Substitutions in a nanobody designed against a bacterial thioesterase

The target was a bacterial thioesterase, possibly a single domain of the full protein. The site was a mostly helical surface with adjoining loops, where charged side chains lay beside nonpolar ones. Nothing was tested in the laboratory: all structures and effects on binding were computed.

Target sequence: MKNKEIKVRGYHLDQFGHVNNVRYPEMLEEARYHFFDQFPGFFSRVEKAGFYLPLTHISIHYKKSSFLDDILDIRTRIASLGETKVTIHQTISIKGTDRVILEADVVSVAVSIKTGKRASIEGDLRAELESIIQACGE

Starting nanobody: DVQLVESGGGLVQPGGSLRLSCAASESIAGIFLIAWYRQGPGEQRELVAVIFSDDGTMYADSVKGRFTISRDNAKNMVYLLMSNLRPEDTAVYYCNRGSKDPWGQGTQVTVSS

Predicted starting complex, target first:
Amino acid sequence: MKNKEIKVRGYHLDQFGHVNNVRYPEMLEEARYHFFDQFPGFFSRVEKAGFYLPLTHISIHYKKSSFLDDILDIRTRIASLGETKVTIHQTISIKGTDRVILEADVVSVAVSIKTGKRASIEGDLRAELESIIQACGE
Amino acid sequence: DVQLVESGGGLVQPGGSLRLSCAASESIAGIFLIAWYRQGPGEQRELVAVIFSDDGTMYADSVKGRFTISRDNAKNMVYLLMSNLRPEDTAVYYCNRGSKDPWGQGTQVTVSS
Repeated sequence: MKNKEIKVRGYHLDQFGHVNNVRYPEMLEEARYHFFDQFPGFFSRVEKAGFYLPLTHISIHYKKSSFLDDILDIRTRIASLGETKVTIHQTISIKGTDRVILEADVVSVAVSIKTGKRASIEGDLRAELESIIQACGE
Repeated sequence: DVQLVESGGGLVQPGGSLRLSCAASESIAGIFLIAWYRQGPGEQRELVAVIFSDDGTMYADSVKGRFTISRDNAKNMVYLLMSNLRPEDTAVYYCNRGSKDPWGQGTQVTVSS
């Protein structure tokens, strides 16, 4: 699957010339949409199956700063699939280098639209999520 | 219970094409997904392509741009058109409804010069 690339612009920066730490969550979200856009109809099929996947937890380990004109290379993968949880792992690196900027884990849970309650990831929803994992070449 | 039977494999030269068929014993119109998998000698079975009930498709990176999955609901058939075949595409190919059904016999594809 293709990674999301974002070029650092002036509006990303804080007063010290570093990407402001609050910009990275926005970039991570954009990368998650880019990842799932590679599976057209995914969100529609989840909704039609009667679920939505709210984010319940995000953990970010900031490692290094990034600067104007850096090209951020954002890799996204489904790291694990539990009974009710989907864990997505994301990394941001400087394209063409070994410089890792951050790592993140993003946890969503399946919630039934009908009941508003946490639901098991099974049946058709589970089959599609497992297919995405397999298509990415684990 | 839906039975899926693979066919259409054979010996083909590198760069060649084949079309695999997956015949279903029942209507496929309501089946959420049908997928092709392959297993080379001594390798784990891997996903190749998926087609969903809404005609959405998904491909493994190794075959994207070379393989096309399609279906014909009137004939209860799913097809895998394989183009620009390479020796590494040599495998037994299986169709299945994700991971929960028993595997069929598969159909052998051999890409050899």

Residues were numbered sequentially along each chain, not by an antibody scheme. In the starting model, the binder's Phe32 and Leu33 (CDR1) and Phe52 and Asp54 (CDR2) covered a patch formed by target Arg45, Asp124, Ala127 and Glu128. Binder Met58 (CDR2) and Leu47 (framework) lay over target Phe39, Ser131, Ile132, Gln134 and Ala135. Each variant was made from the best design so far and compared with it.

Changing the binder's valine 50 to leucine gave a variant that underperformed by a wide margin in silico. Val50, in CDR2, had only grazed target Ser131, and with leucine no reliable complex was predicted. So slight a contact did not explain the loss, though the longer side chain may have crowded its neighbors.

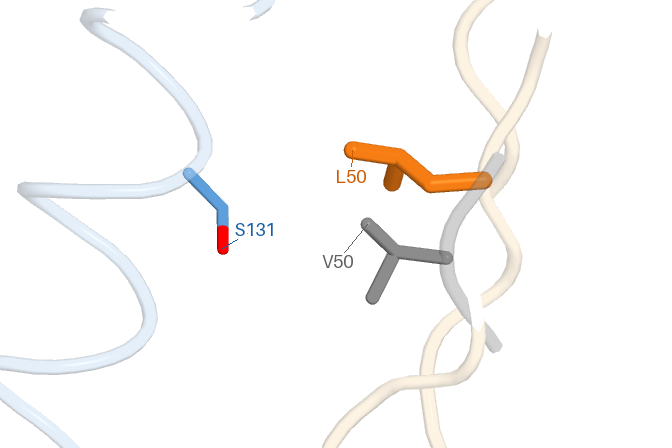
Valine 50 to leucine near target Ser131, with the old side chain gray, the new one orange and target residues blue. These views use one predicted model apiece and draw its polar contacts as dashes; the discussion ignores those that don't recur across predictions.

The substitution of aspartate 54 to tyrosine also underperformed heavily. The binder's Asp54 had rested against target Arg45 and formed a salt bridge with it. Tyrosine could not supply the negative charge, a likely reason why the variant had no dependable binding mode.

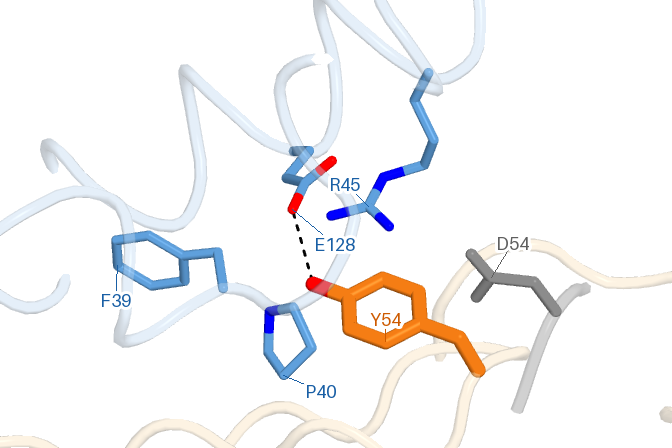
Aspartate 54 to tyrosine, with target Phe39, Pro40, Arg45 and Glu128.

A variant combining phenylalanine 32 to asparagine with aspartate 54 to tryptophan fell far behind in silico. It gave up both the ring that had lain against target Arg45, Asp124 and Glu128 and the charge partner of Arg45. Its placement on the target became uncertain, and either substitution could have been responsible.

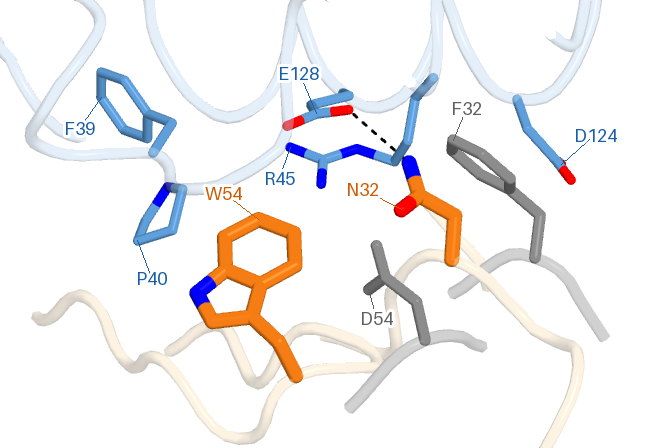
Phenylalanine 32 to asparagine and aspartate 54 to tryptophan, with target Phe39, Pro40, Arg45, Asp124 and Glu128.

With serine 99 to lysine, in CDR3, the nanobody outperformed the starting design in silico. The serine had made no consistent contact, whereas lysine formed a salt bridge with target Asp124. Its length and positive charge appeared to suit this acidic part of the site, and the variant became the best design so far.

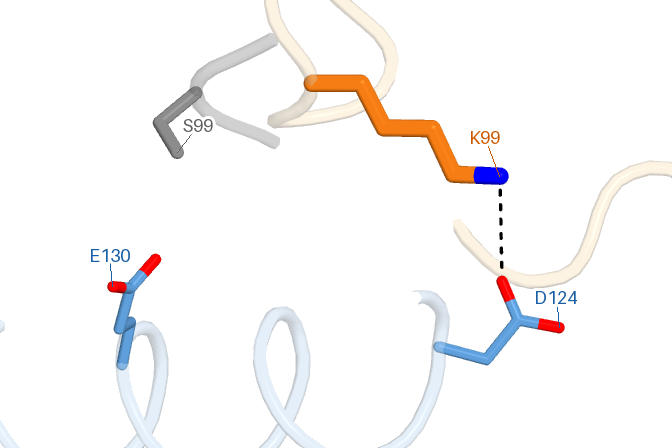
Serine 99 to lysine, with target Asp124 and Glu130.

Phenylalanine 32 to serine, together with leucine 33 to serine, underperformed severely. The binder's Phe32 had covered target Arg45, Asp124 and Glu128, while Leu33 had touched Ala127. No trustworthy complex emerged, probably because small polar side chains left too little surface for CDR1 to press against the target.

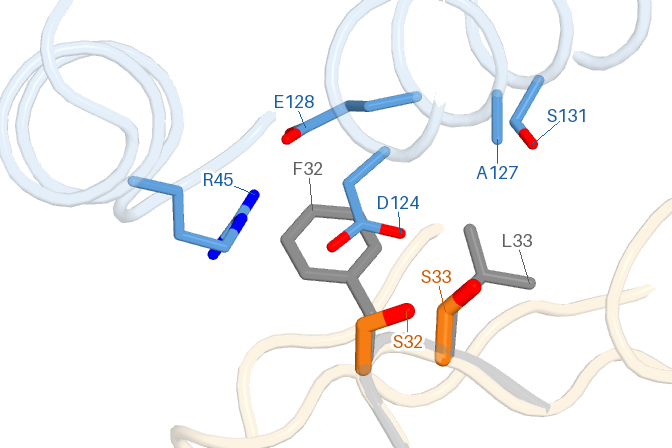
Phenylalanine 32 to serine and leucine 33 to serine, laid onto the earlier design's pose, with target Arg45, Asp124, Ala127, Glu128 and Ser131.

The variant carrying glycine 56 to asparagine outperformed the best design so far by a large margin in silico. This CDR2 glycine had merely brushed target Arg45; asparagine lay against target Pro40 and hydrogen-bonded to its backbone. Elsewhere, binder Leu33 gained contact with target Glu128, and binder Lys99 settled against target Gly123 and Asp124. The amide's hold on the loop may have seated the whole nanobody more closely. Asn56 was carried forward.

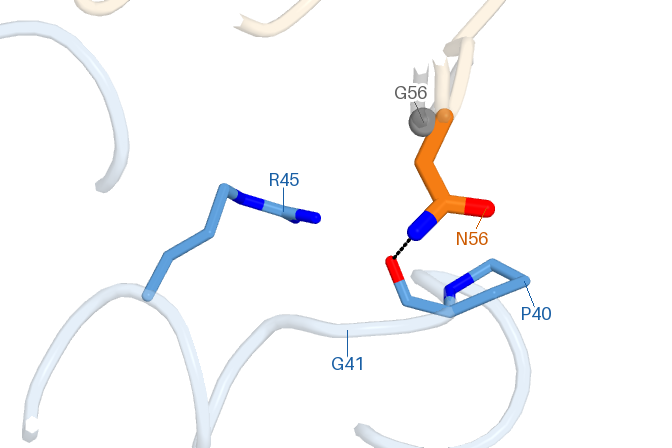
Glycine 56 to asparagine, with target Pro40, Gly41 and Arg45.

Substituting phenylalanine 52 to valine caused the design to underperform markedly. The binder's CDR2 ring had lain against target Arg45 and Glu128, and without it the complex could not be modelled with confidence. Valine was nonpolar too, but presumably too short to span these long side chains.

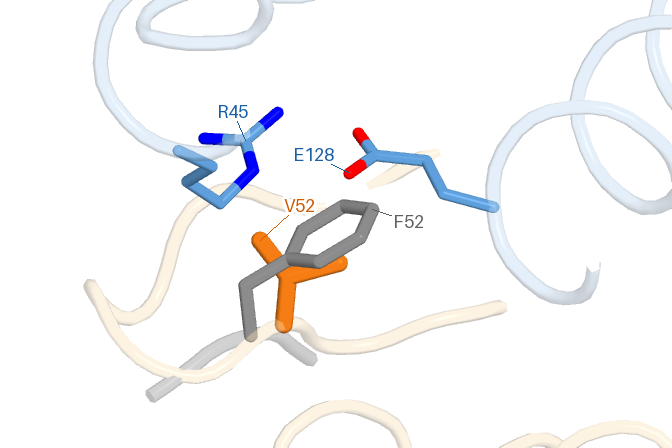
Phenylalanine 52 to valine, with target Arg45 and Glu128.

Methionine 58 to phenylalanine produced a variant that did far worse in silico. The binder's methionine had fitted among target Phe39, Ser131, Ile132 and Ala135, while the variant found no convincing position. This largely nonpolar spot may have accepted a flexible chain more readily than a broad, rigid ring.

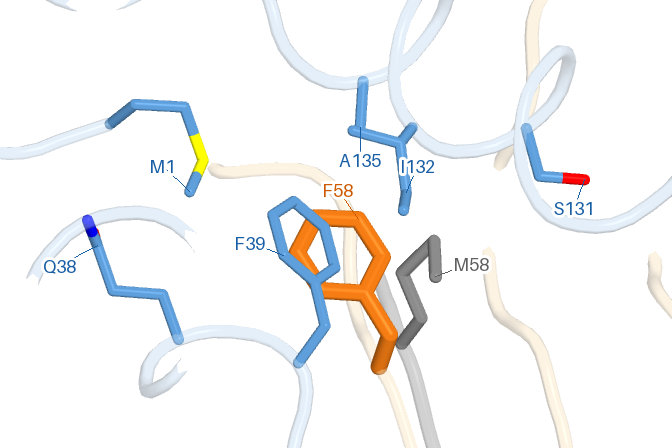
Methionine 58 to phenylalanine, with target Met1, Gln38, Phe39, Ser131, Ile132 and Ala135.

When lysine 99 was changed to phenylalanine, the design underperformed. The binder lost its salt bridge to target Asp124 and the lysine's contacts with Gly123 and Asp124, and the ring only skimmed target Gln134. As with the original serine, the absence of a positive charge was a plausible cause.

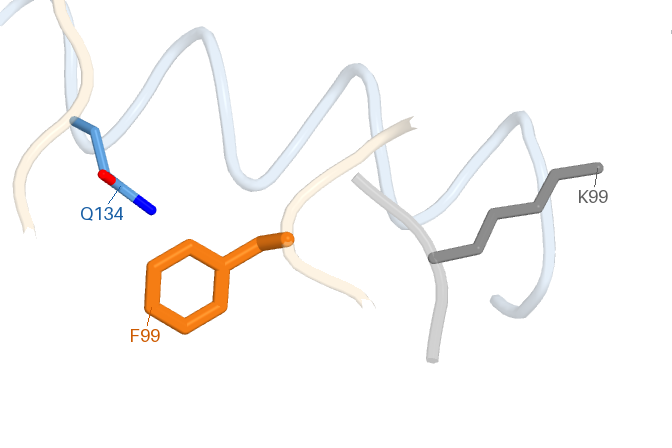
Lysine 99 to phenylalanine, with the old binder laid onto the new pose and target Gln134 drawn.

Alanine 29 to valine left the computed performance essentially unchanged. Neither side chain at this CDR1 position kept a contact with the target, so the added bulk apparently had nothing to engage. The substitution was not retained.

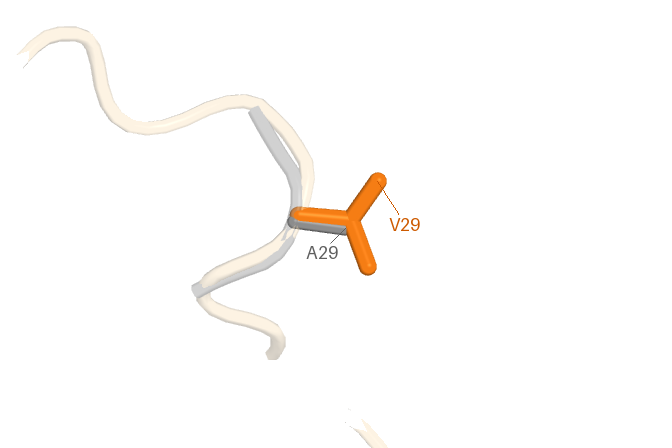
Alanine 29 to valine, with no target residue close enough to be drawn.

The change of methionine 58 to tyrosine underperformed badly in silico. A well-defined complex gave way to an uncertain one once the methionine among target Phe39, Ser131, Ile132 and Ala135 was replaced. Phenylalanine had behaved alike, which pointed to the ring rather than the hydroxyl as the difficulty.

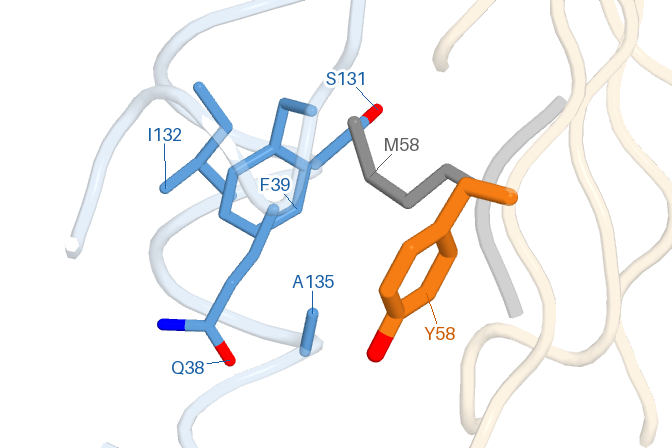
Methionine 58 to tyrosine, with target Gln38, Phe39, Ser131, Ile132 and Ala135.

A variant with valine 50 to proline trailed the best design so far by a long way and could not be placed reliably. Again, the valine's faint contact with target Ser131 offered little explanation. Proline restricts the backbone and lacks an amide hydrogen, so, taken with the leucine result, this suggested that Val50 helped maintain the binder's own local structure.

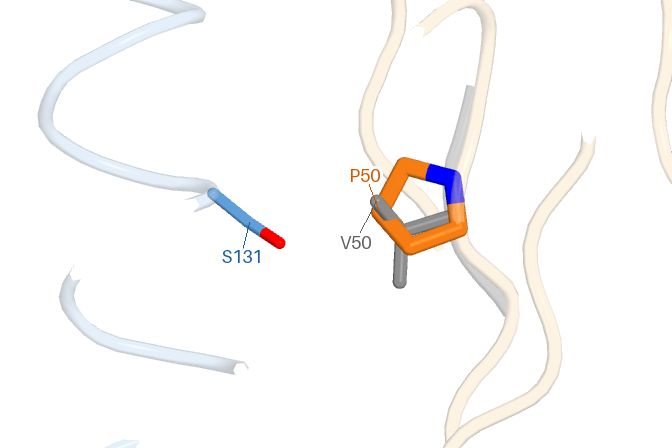
Valine 50 to proline, with target Ser131.

Introduced together, isoleucine 31 to valine and phenylalanine 32 to tyrosine outperformed the best design so far in silico. Binder position 31 made no lasting contact before or after. Tyr32 kept the ring's contacts with target Arg45, Asp124 and Glu128, reached Ala49 and added a hydrogen bond to Glu128, as a hydroxyl beside a carboxylate readily can. A hydrogen bond from binder Asp61 to the backbone of target Met1 was lost. The contacts pointed toward the tyrosine, but neither substitution was tried alone, and both were carried forward.

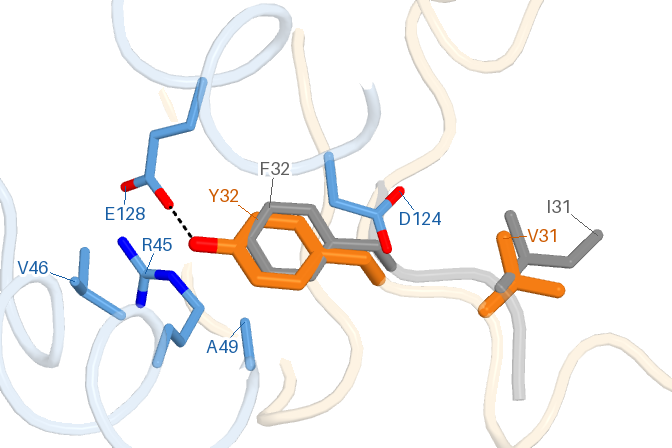
Phenylalanine 32 to tyrosine and isoleucine 31 to valine, with target Arg45, Val46, Ala49, Asp124 and Glu128.

Glycine 30 to asparagine paired with methionine 58 to isoleucine performed about on a par with the best design so far. Binder position 30 engaged the target in neither form. Ile58 retained contact with target Phe39 but lost Ser131, Ile132 and Ala135, and the contacts did not explain why this cost so little. At least in this pairing, an aliphatic side chain was tolerated where rings had not been. Neither substitution was kept.

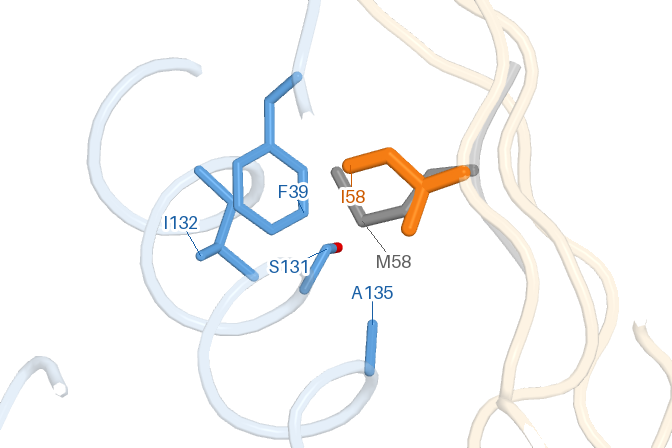
Methionine 58 to isoleucine, with target Phe39, Ser131, Ile132 and Ala135.

The combination of tyrosine 32 to asparagine and leucine 33 to glycine underperformed greatly in silico. It removed the hydrogen-bonding ring at target Glu128 and the leucine that had rested on Ala127 and Glu128, leaving no credible complex. Like the double serine variant, it suggested that CDR1 needed bulk here, without showing how much each position contributed.

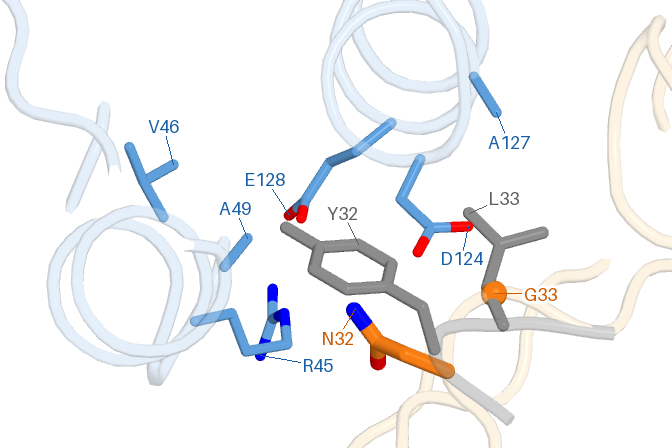
Tyrosine 32 to asparagine and leucine 33 to glycine, laid onto the earlier design's pose, with target Arg45, Val46, Ala49, Asp124, Ala127 and Glu128.

Tyrosine 32 to tryptophan, made alongside lysine 99 to serine, underperformed the best design so far. Trp32 still hydrogen-bonded to target Glu128 and touched Arg45, Ala49 and Asp124; it also reached Val46 and Leu125 but no longer lay against Glu128. Ser99 made no regular contact, and the binder's Lys100 took over the salt bridge to target Asp124. The earlier advantage of lysine over serine made its removal a likely contributor, although the effect of tryptophan could not be separated.

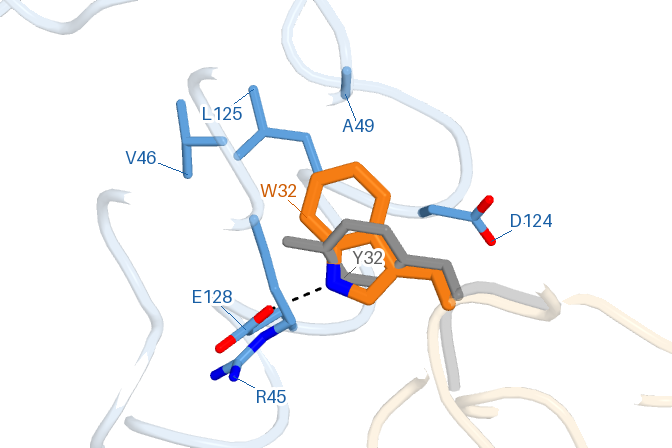
Tyrosine 32 to tryptophan, with target Arg45, Val46, Ala49, Asp124, Leu125 and Glu128.

The best design overall carried isoleucine 31 to valine, phenylalanine 32 to tyrosine, glycine 56 to asparagine and serine 99 to lysine. It far outperformed the starting nanobody in silico, and its interface was predicted with confidence.

Final nanobody: DVQLVESGGGLVQPGGSLRLSCAASESIAGVYLIAWYRQGPGEQRELVAVIFSDDNTMYADSVKGRFTISRDNAKNMVYLLMSNLRPEDTAVYYCNRGKKDPWGQGTQVTVSS

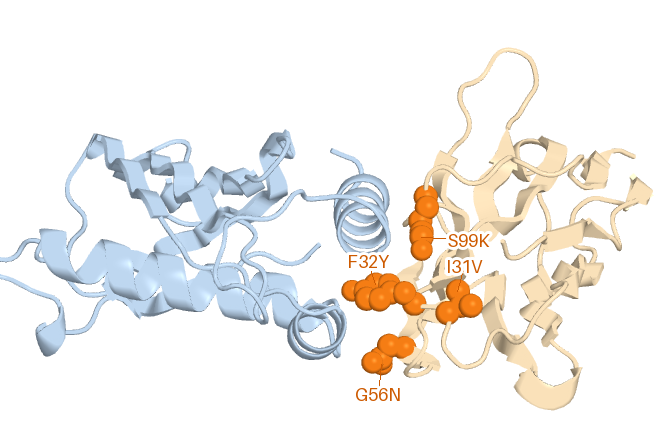
The whole final complex, with the target pale blue, the binder pale orange and side chains that differ from the start as orange spheres.

For this target, the predictions favored aromatic rings at binder positions 32 and 52, lying against target Arg45 and Glu128, with Tyr32 also hydrogen-bonding to Glu128. They favored complementary charges, with binder Asp54 facing target Arg45 and binder Lys99 facing target Asp124, and an asparagine at binder position 56 to meet the backbone of target Pro40. Aliphatic side chains completed the modelled interface: binder Leu33 on target Ala127 and Glu128, methionine or possibly isoleucine at binder position 58 beside target Phe39, and binder Leu47, which was never varied, along target Ser131, Gln134 and Ala135. The predictions argued against shrinking binder position 52 or positions 32 and 33 together, placing aromatic rings at 54, 58 or 99, and replacing Val50 with leucine or proline.